# Side-chain requirements of a minibinder for an SRPBCC family protein

The binding site on this SRPBCC family protein from Methanosarcinales posed a mixed chemical problem. An exposed strand edge offered backbone hydrogen bonds, while the neighbouring helices and sheet interspersed hydrophobic patches with lysines and acidic residues, which are costly to bury without a partner.

Target sequence: MITSKIKFTVKASVEVVWAYLEDVRNYACTIPGCVSCKPTGYDTHHWLFDFRVGPFVKRMEIRGKTIELDPPHYGKWIGHSDDAIVSGETTIKSLENGNTGVMYTMEIEPESIILKCLTPLIKEKMVKDLKQYARNVKNHLE

Starting binder sequence: MSPLERWAAENGIDINADITTTIYLDDEDDPEYDELDREARAHEARSNGGTPRTLEDDRQLMRELKNDDDREHGRPPQ

Structure prediction before any mutation:
Amino acid sequence: MITSKIKFTVKASVEVVWAYLEDVRNYACTIPGCVSCKPTGYDTHHWLFDFRVGPFVKRMEIRGKTIELDPPHYGKWIGHSDDAIVSGETTIKSLENGNTGVMYTMEIEPESIILKCLTPLIKEKMVKDLKQYARNVKNHLE
Amino acid sequence: MSPLERWAAENGIDINADITTTIYLDDEDDPEYDELDREARAHEARSNGGTPRTLEDDRQLMRELKNDDDREHGRPPQ
């Protein structure tokens, strides 16, 4: 299991931040490597990601479900592909100054032996992508 | 042990290790960030009957999602 979490501040209210983060139409321009995300049911979704880690290069299909939702503060989804189980967890709150604190936690459990052997590179990629995610959110909302 | 598993072991890669990393983009040691961790754990505990989710819980949920998709498209469940 590879877990990476990022904490950052956005100069906008929690309601504004939540509205941006919950809108699937924003995902392709916000989440690094995201090609598309389509609702497939009430709480289910289908993702395409361009995934590159060392020699492993694939457009991954991920089928997911939102498993917890407490607007405007918390959301968690889980998904799978042929190669991994993945999850994302968003937690936001109002700060004392009226800005929003954001925490996003990403988990990847490699299911293929190729990905298991690339664990250090997957961690490095997750760190890079989470930093870019946070910058994309701030750039849009600030 | 496959040749790739052997290579990983020889290079000090534990393919079964749990790795956790926390990143602070532009801010450090903000006391309010610790509250985000507590909120996330409280939500997780409430949704899973007071216990953290396991990898087996996740695998079971993914199997259920596949079975629901197969049923919607007339395929037998697994």
């Amino acid at each position: 299991m590879i877990t990476s979490k990022i904490k950052f501040t956005v100069k906008a209210s929690v309601e504004v931040v939540w509205a941006y983060l919950e809108d699937v139409r924003n995902y392709a321009c916000t989440i690094p490597g995201c090609v598309s995300c389509k609702p497939t049911g009430y709480d289910t979704h289908h993702w395409l990601f361009d995934f590159r880690v060392g020699p492993f290069v694939k457009r991954m299909e991920i089928r997911g479900k939102t498993i917890e939702l407490d607007p405007p503060h918390y959301g968690k989804w889980i998904g799978h592909s042929d190669d991994a189980i993945v999850s994302g967890e968003t937690t936001i709150k109002s700060l004392e100054n009226g800005n929003t604190g954001v925490m996003y936690t990403m988990e990847i459990e490699p299911e293929s032996i190729i990905l298991k052997c690339l664990t250090p590179l997957i961690k490095e990629k997750m760190v890079k992508d989470l930093k870019q995610y946070a910058r994309n959110v701030k750039n849009h909302l600030e | 042990m496959s040749p790739l598993e052997r290579w990983a072991a020889e290079n000090g890669i534990d393919i079964n290790a749990d790795i956790t990393t926390t990143i602070y983009l532009d801010d450090e040691d903000d006391p309010e960030y610790d509250e985000l961790d507590r909120e996330a754990r409280a939500h997780e505990a409430r949704s899973n009957g007071g216990t953290p989710r396991t990898l087996e819980d996740d695998r079971q949920l993914m199997r259920e999602l596949k079975n629901d998709d197969d049923r919607e498209h007339g395929r037998p469940p697994q």

In the starting model, the 78-residue binder paired its single strand with target residues M1 to K7. Its first helix lay near target C117, and its second and third helices crossed the target's sheet. All structures were computed rather than measured, and each outcome came from comparing how predicted interfaces scored. Mutations always refer to the binder and were made on the best design so far.

## 1. I13L and T22D

With I13L and T22D, the design scored below the starting binder. Loop residue I13 had rested against target P120, whereas leucine only grazed it, and the first helix lost contacts with target C117. Strand position 22 remained marginal to target K5. Looser hydrophobic packing may explain the decline.

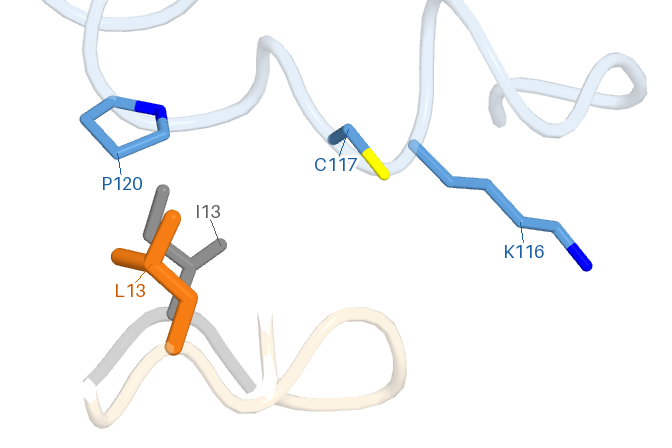
I13L is shown near target K116, C117 and P120, with the old side chain gray, the new one orange and target residues blue. These views use one predicted model apiece and draw its polar contacts as dashes; the text follows the consensus of the predictions, so the two can differ.

## 2. Y24W and L61Y

Y24W with L61Y came out behind the starting design in the prediction. On the strand, tryptophan simply preserved the contact with target K7. In the third helix, tyrosine kept leucine's contact with target I78 but lost target K65, so neither larger ring found a new partner.

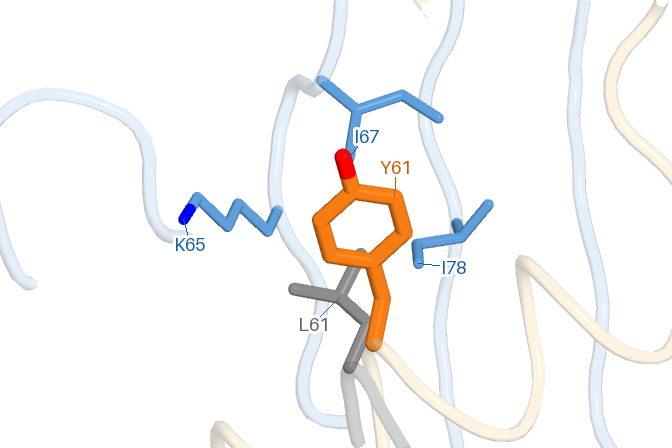
L61Y is shown with target K65, I67 and I78.

## 3. W7V and T22Y

The modelled interface deteriorated with W7V and T22Y. Valine removed the first helix's faint contact from position 7 to target C117, while tyrosine settled against target K5. Elsewhere, binder L4 lost target C117 and binder I19 lost target T119, which may have outweighed the new packing.

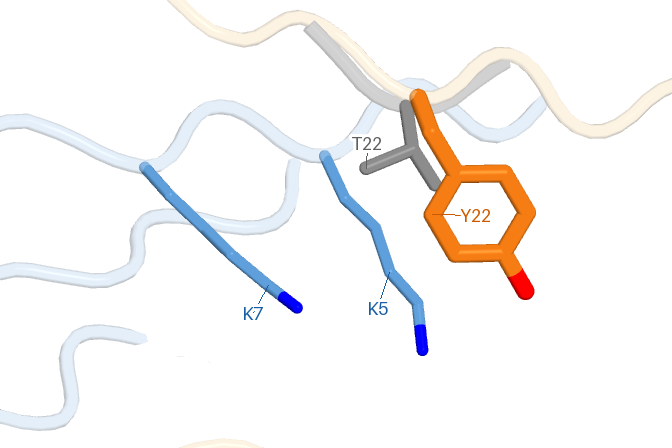
T22Y appears beside target K5 and K7.

## 4. Y24D, D27N and A40Y

The design carrying Y24D, D27N and A40Y scored far below the start and could not be placed reliably. Binder Y24 had leaned on target K7, while loop residue D27 had no lasting partner. In the second helix, A40 had already brushed target Y74, E89, T91 and M103, suggesting little room for a ring.

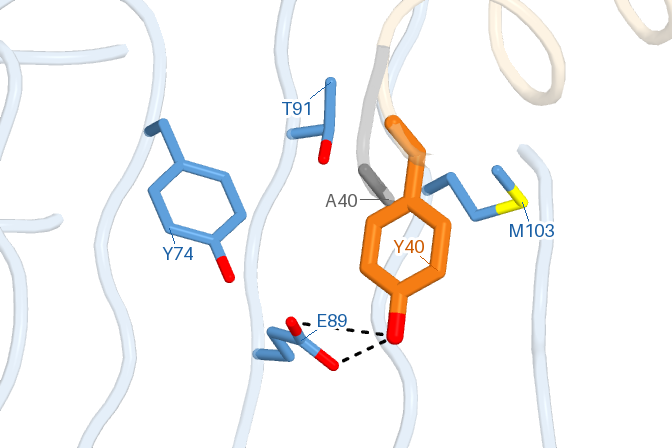
A40Y is drawn with target Y74, E89, T91 and M103.

## 5. I19K and Y33F

I19K and Y33F underperformed in silico, leaving the binding mode uncertain. Strand residue I19 had paired with the backbone of target M1 and T3 and touched target T119, a setting that may disfavor charge. In the second helix, phenylalanine lacked the hydroxyl with which Y33 could hydrogen-bond to target T9.

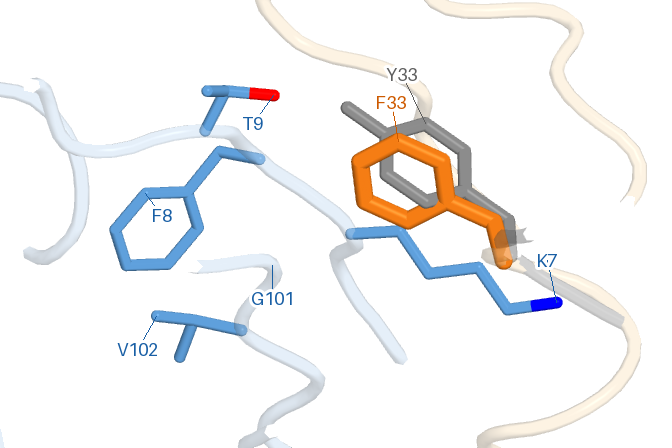
Y33F is shown near target K7, F8 and T9.

## 6. I23M and D37L

Together, I23M and D37L came out far behind, with no dependable predicted arrangement. Strand residue I23 had nestled among target I6, V127, L130 and K131, and second-helix D37 had formed salt bridges with target K5 and K7. Losing either the branched shape or the negative charge could have been responsible.

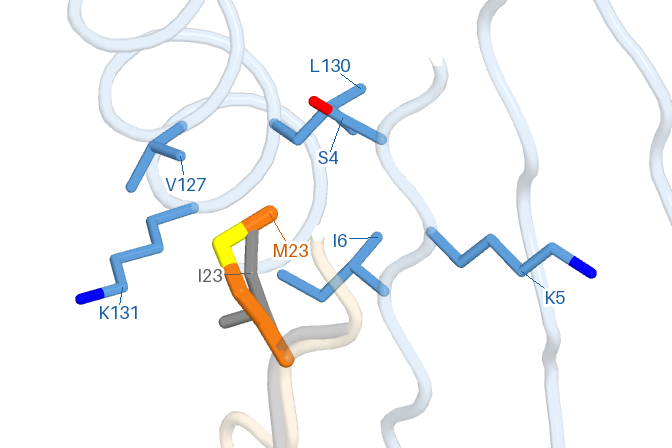
I23M appears among target I6, V127, L130 and K131.

## 7. T21E and A40Y

T21E combined with A40Y was expected to hurt greatly, and the binder's position was unresolved. T21 had paired with the backbone of target T3 and K5 and lain against target K123. Glutamate favors strands less than threonine does, but A40Y, shared with design 4, made crowding another plausible cause.

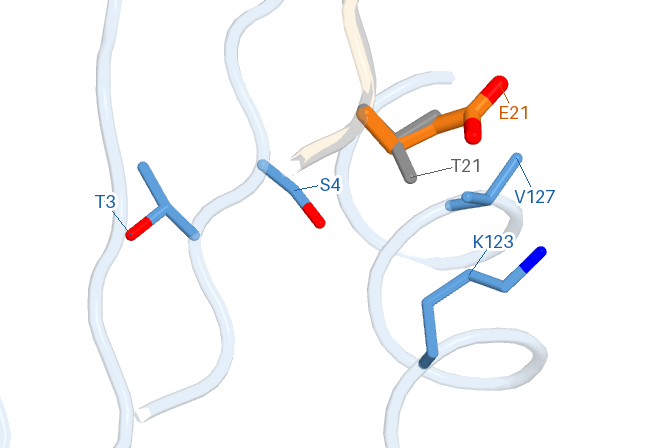
T21E is drawn with target T3, S4, K123 and V127.

## 8. E5Y, D37A and E44Q

E5Y, D37A and E44Q scored below the starting design. First-helix position 5 still touched target I113. In the second helix, Q44 replaced a like-charge approach to target E89 with a hydrogen bond, but A37 gave up the salt bridges to target K5 and K7. That loss may have masked a useful change at position 44.

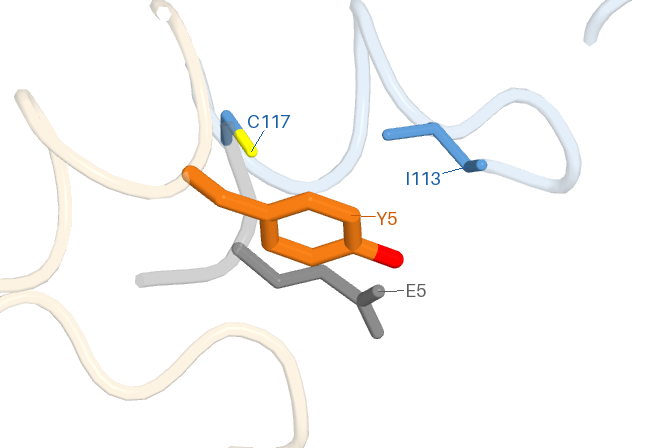
E5Y is shown beside target I113 and C117.

## 9. D18M and I23W

The strand mutations D18M and I23W underperformed severely in silico and gave no trustworthy complex. D18 had hydrogen-bonded to the backbone of target M1, a role poorly suited to methionine. Tryptophan was probably too bulky for the space that I23 had occupied between the target's strand and helix.

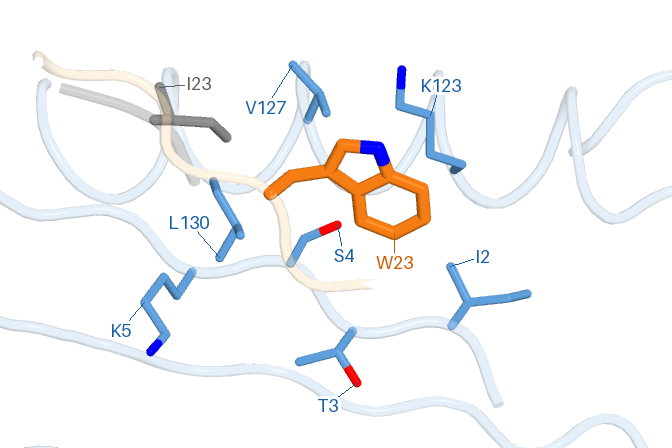
I23W is overlaid on the earlier design's pose near target K5, K123, V127 and L130.

## 10. E39Q and H43Y

With E39Q and H43Y, the modelled interface improved, and this became the best design so far. In the second helix, Q39 turned a glancing contact with target T91 into packing and hydrogen-bonded to the backbone of target I92, plausibly because an amide can donate where a carboxylate cannot. Y43 kept histidine's contacts with target D70 and Y74 and added a hydrogen bond to the former. Both mutations were carried forward, their contributions unseparated.

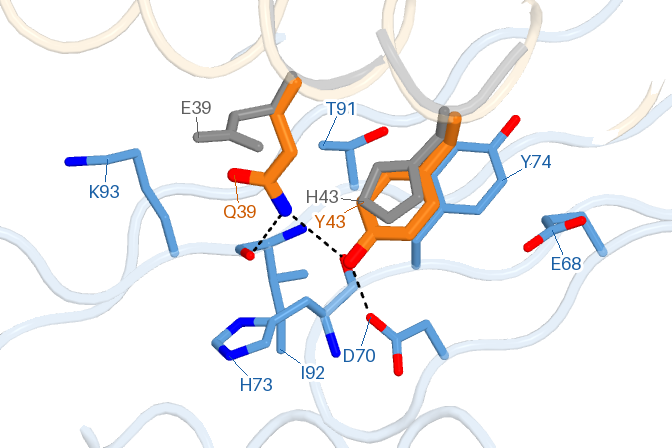
H43Y and E39Q appear with target D70, Y74, T91 and I92.

## 11. A8Y and Y43F

A8Y and Y43F fell behind design 10 in the prediction. First-helix Y8 touched target C117, as alanine had. F43 lay against target D70, H73 and Y74 but lost the hydrogen bond to that aspartate, suggesting that this position benefits from a polar group on its ring.

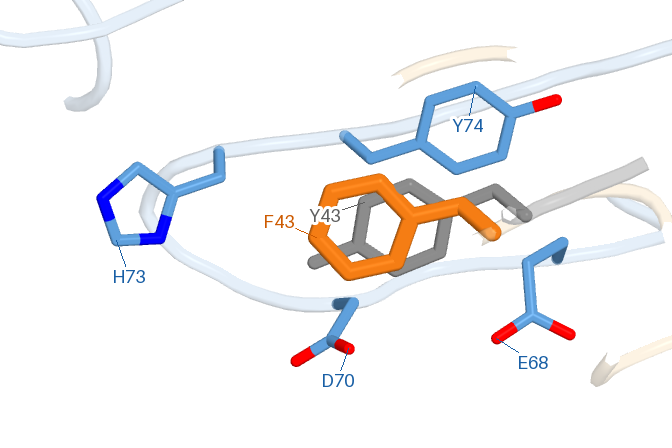
Y43F is shown with target E68, D70, H73 and Y74.

## 12. L25E, Y33Q and L36F

The combination of L25E, Y33Q and L36F scored far below design 10, and its placement was uncertain. Loop residue L25 had contacted target I6, F8 and A134, a nonpolar setting for a carboxylate. Binder Y33 had covered target K7 and F8, and binder L36 had fitted against target T91 to K93 and G101 to M103. Any of the three changes could have disrupted packing.

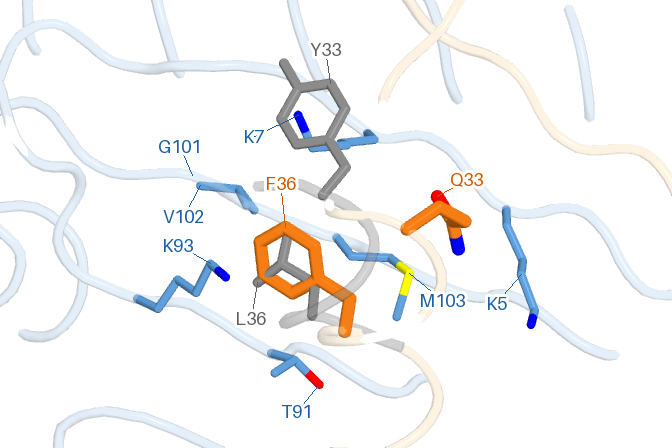
L36F and Y33Q are drawn near target K7, T91, K93 and M103.

## 13. E44Q, D58E and R63Q

E44Q, D58E and R63Q outperformed design 10 in silico and were all retained. Q44 hydrogen-bonded to target E89, removing a like-charge pairing but surrendering a salt bridge to target K76. Third-helix E58 took over that bridge, leaving target I78 and approaching the like-charged target E107. Position 63, previously unengaged, skimmed target I85 and E111. Better charge placement probably contributed.

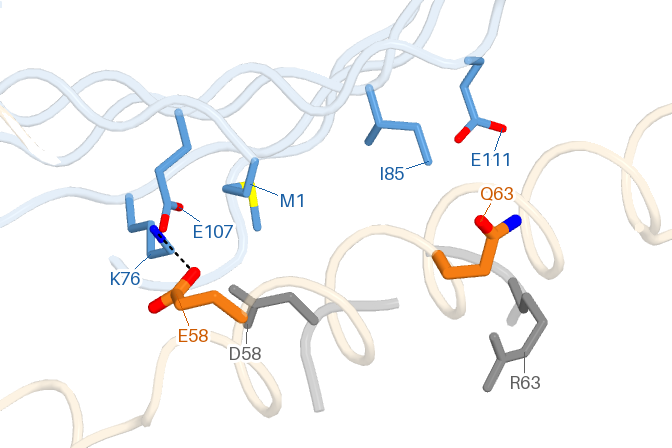
D58E and R63Q appear near target K76, I85, E107 and E111, with the old binder overlaid on the new pose.

## 14. A42E and L55K

Relative to design 13, A42E and L55K were expected to hurt. Second-helix position 42 remained unengaged. In the third helix, K55 exchanged leucine's contact with target M1 for a salt bridge to target E107, and binder Y43 lost its hydrogen bond to target D70. The new ion pair apparently did not compensate.

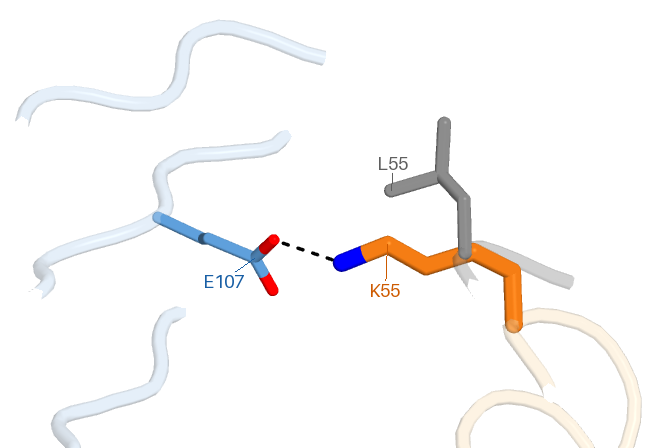
L55K is shown with target E107, the old binder superimposed on the new pose.

## 15. L36S, L61K and M62F

L36S, L61K and M62F came out far behind design 13, without a reliable predicted geometry. Serine removed most of the hydrophobic bulk that L36 had set against the target's sheet. In the third helix, L61 had covered target I67 and I78, and M62 had reached target I78, I85 and V86. A charge and a rigid ring may have suited that patch poorly.

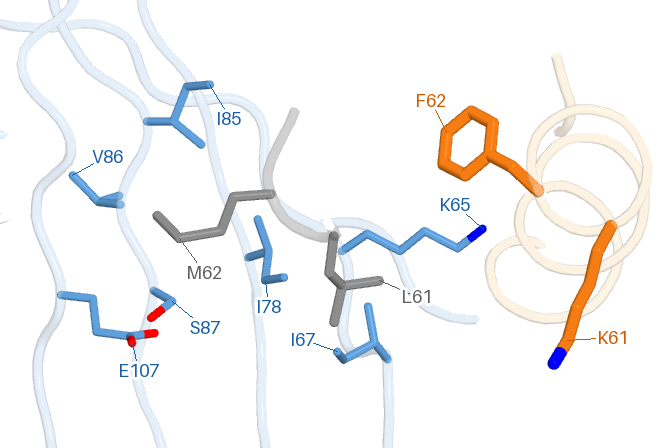
M62F and L61K are overlaid on the earlier design's pose near target I67, I78, I85 and V86.

## 16. L4A, L36F and D69L

The modelled interface deteriorated sharply with L4A, L36F and D69L. First-helix A4 still reached target I114 and C117, but F36 lost target T91 and I92. Third-helix L69 forfeited aspartate's salt bridge to target R63 and hydrogen bond to target H80. Binder L25 also lost contacts with the target's helix, so several defects probably combined.

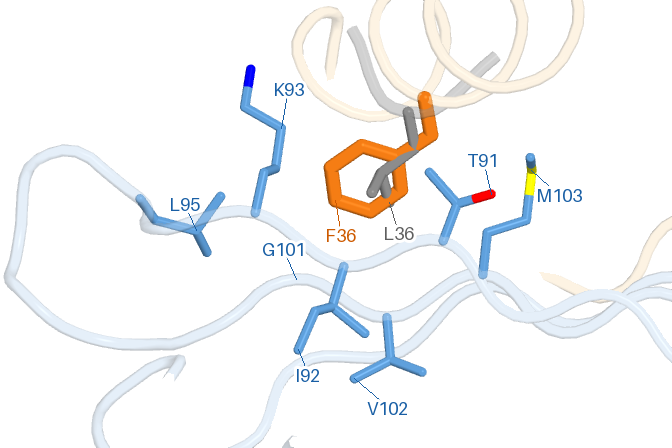
L36F appears with target T91, I92, K93 and M103.

## 17. D29E, R46A and L65Y

With D29E, R46A and L65Y, the design scored above design 13 and became the best design so far. Loop position 29 had no persistent partner before or after, and second-helix A46 gave up a salt bridge to target D70. In the third helix, L65 had touched target I67 and I78, whereas tyrosine spread across target G64, K65, I78 and H80. That broader coverage was the likeliest benefit, although it was not tested alone.

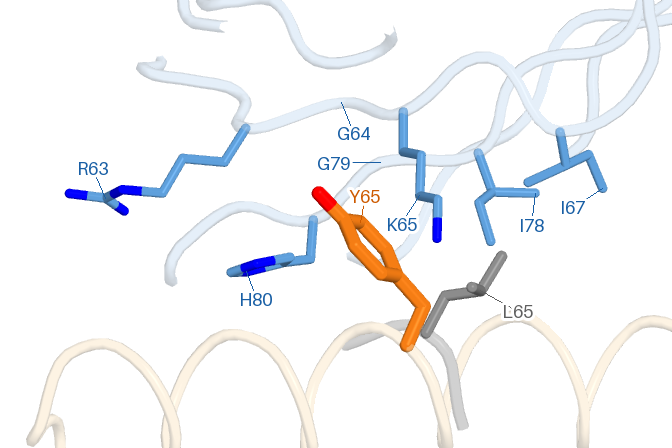
L65Y is drawn with target G64, K65, I67, I78 and H80.

## 18. Y43H, S47G and E58D

Y43H, S47G and E58D scored about level with design 17 and were not adopted. H43 kept the hydrogen bond to target D70, and D58 kept the salt bridge to target K76, suggesting that neither interaction required the larger residue here. Second-helix G47 lost serine's hydrogen bond to target E68 without an evident net cost.

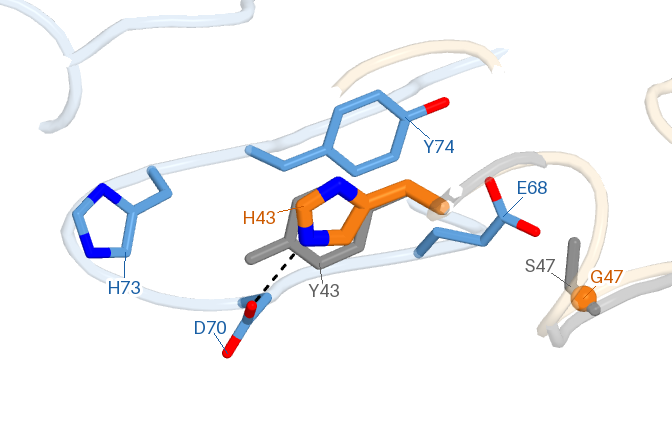
Y43H and S47G are shown near target E68, D70, H73 and Y74.

## 19. I15Q and I19K

I15Q with I19K underperformed design 17 in silico. Loop residue Q15 lost isoleucine's contacts with target K116 and C117. K19 lost both the backbone pairing with target M1 and T3 and the contact with target T119. As in design 5, lysine appeared to be a poor replacement at this end of the strand.

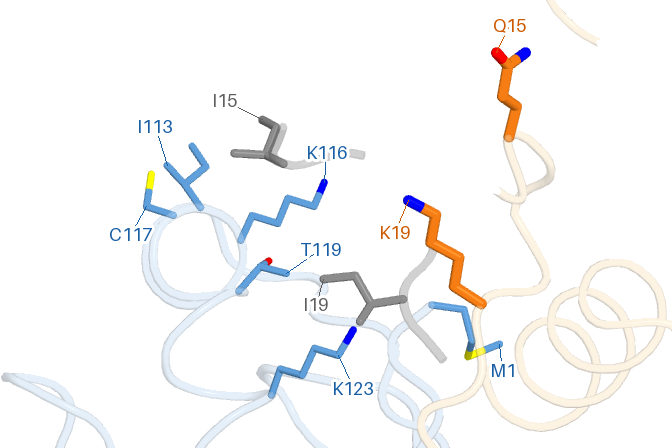
I19K and I15Q appear with target M1, K116, C117 and T119.

## The final design and what the target favors

Design 17 was the best overall and scored far above the start, with a confidently predicted interface. It carried D29E, E39Q, H43Y, E44Q, R46A, D58E, R63Q and L65Y.

Final binder sequence: MSPLERWAAENGIDINADITTTIYLDDEEDPEYDELDRQARAYQAASNGGTPRTLEDERQLMQEYKNDDDREHGRPPQ

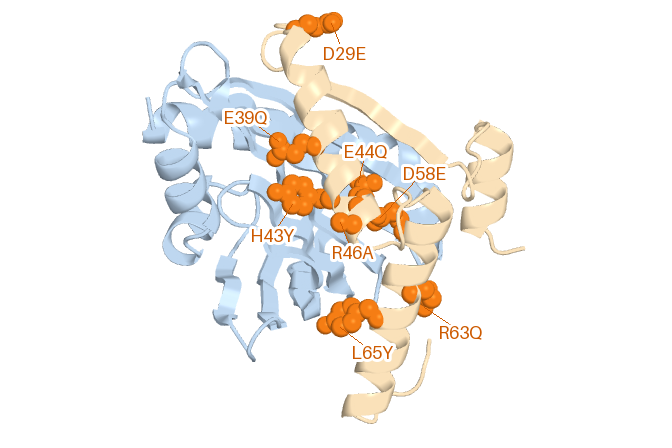
The final complex is shown with the target pale blue, the binder pale orange and side chains that differ from the start as orange spheres.

Because mutations came in groups, preferences at single positions remain inferences. The predictions favored a binder strand paired with target M1 to K7, supported by branched side chains at binder I19, T21 and I23 and flanked by hydrophobic I15 and L25. In the binder's second helix, they favored Y33 beside target T9, leucine at position 36 against the sheet, and an acid at position 37 facing target K5 and K7.

Around that core, the favored binder residues were amides at positions 39 and 44 for target I92 and E89, a hydrogen-bonding ring at 43 for target D70, and an acid at 58 for target K76. Binder L61, M62 and Y65 covered the patch around target I67 and I78. The predictions disfavored designs that placed bulky rings at binder positions 23, 36 or 40, introduced charge at hydrophobic positions 19, 25, 55 or 61, or removed the acid at 37 or 69.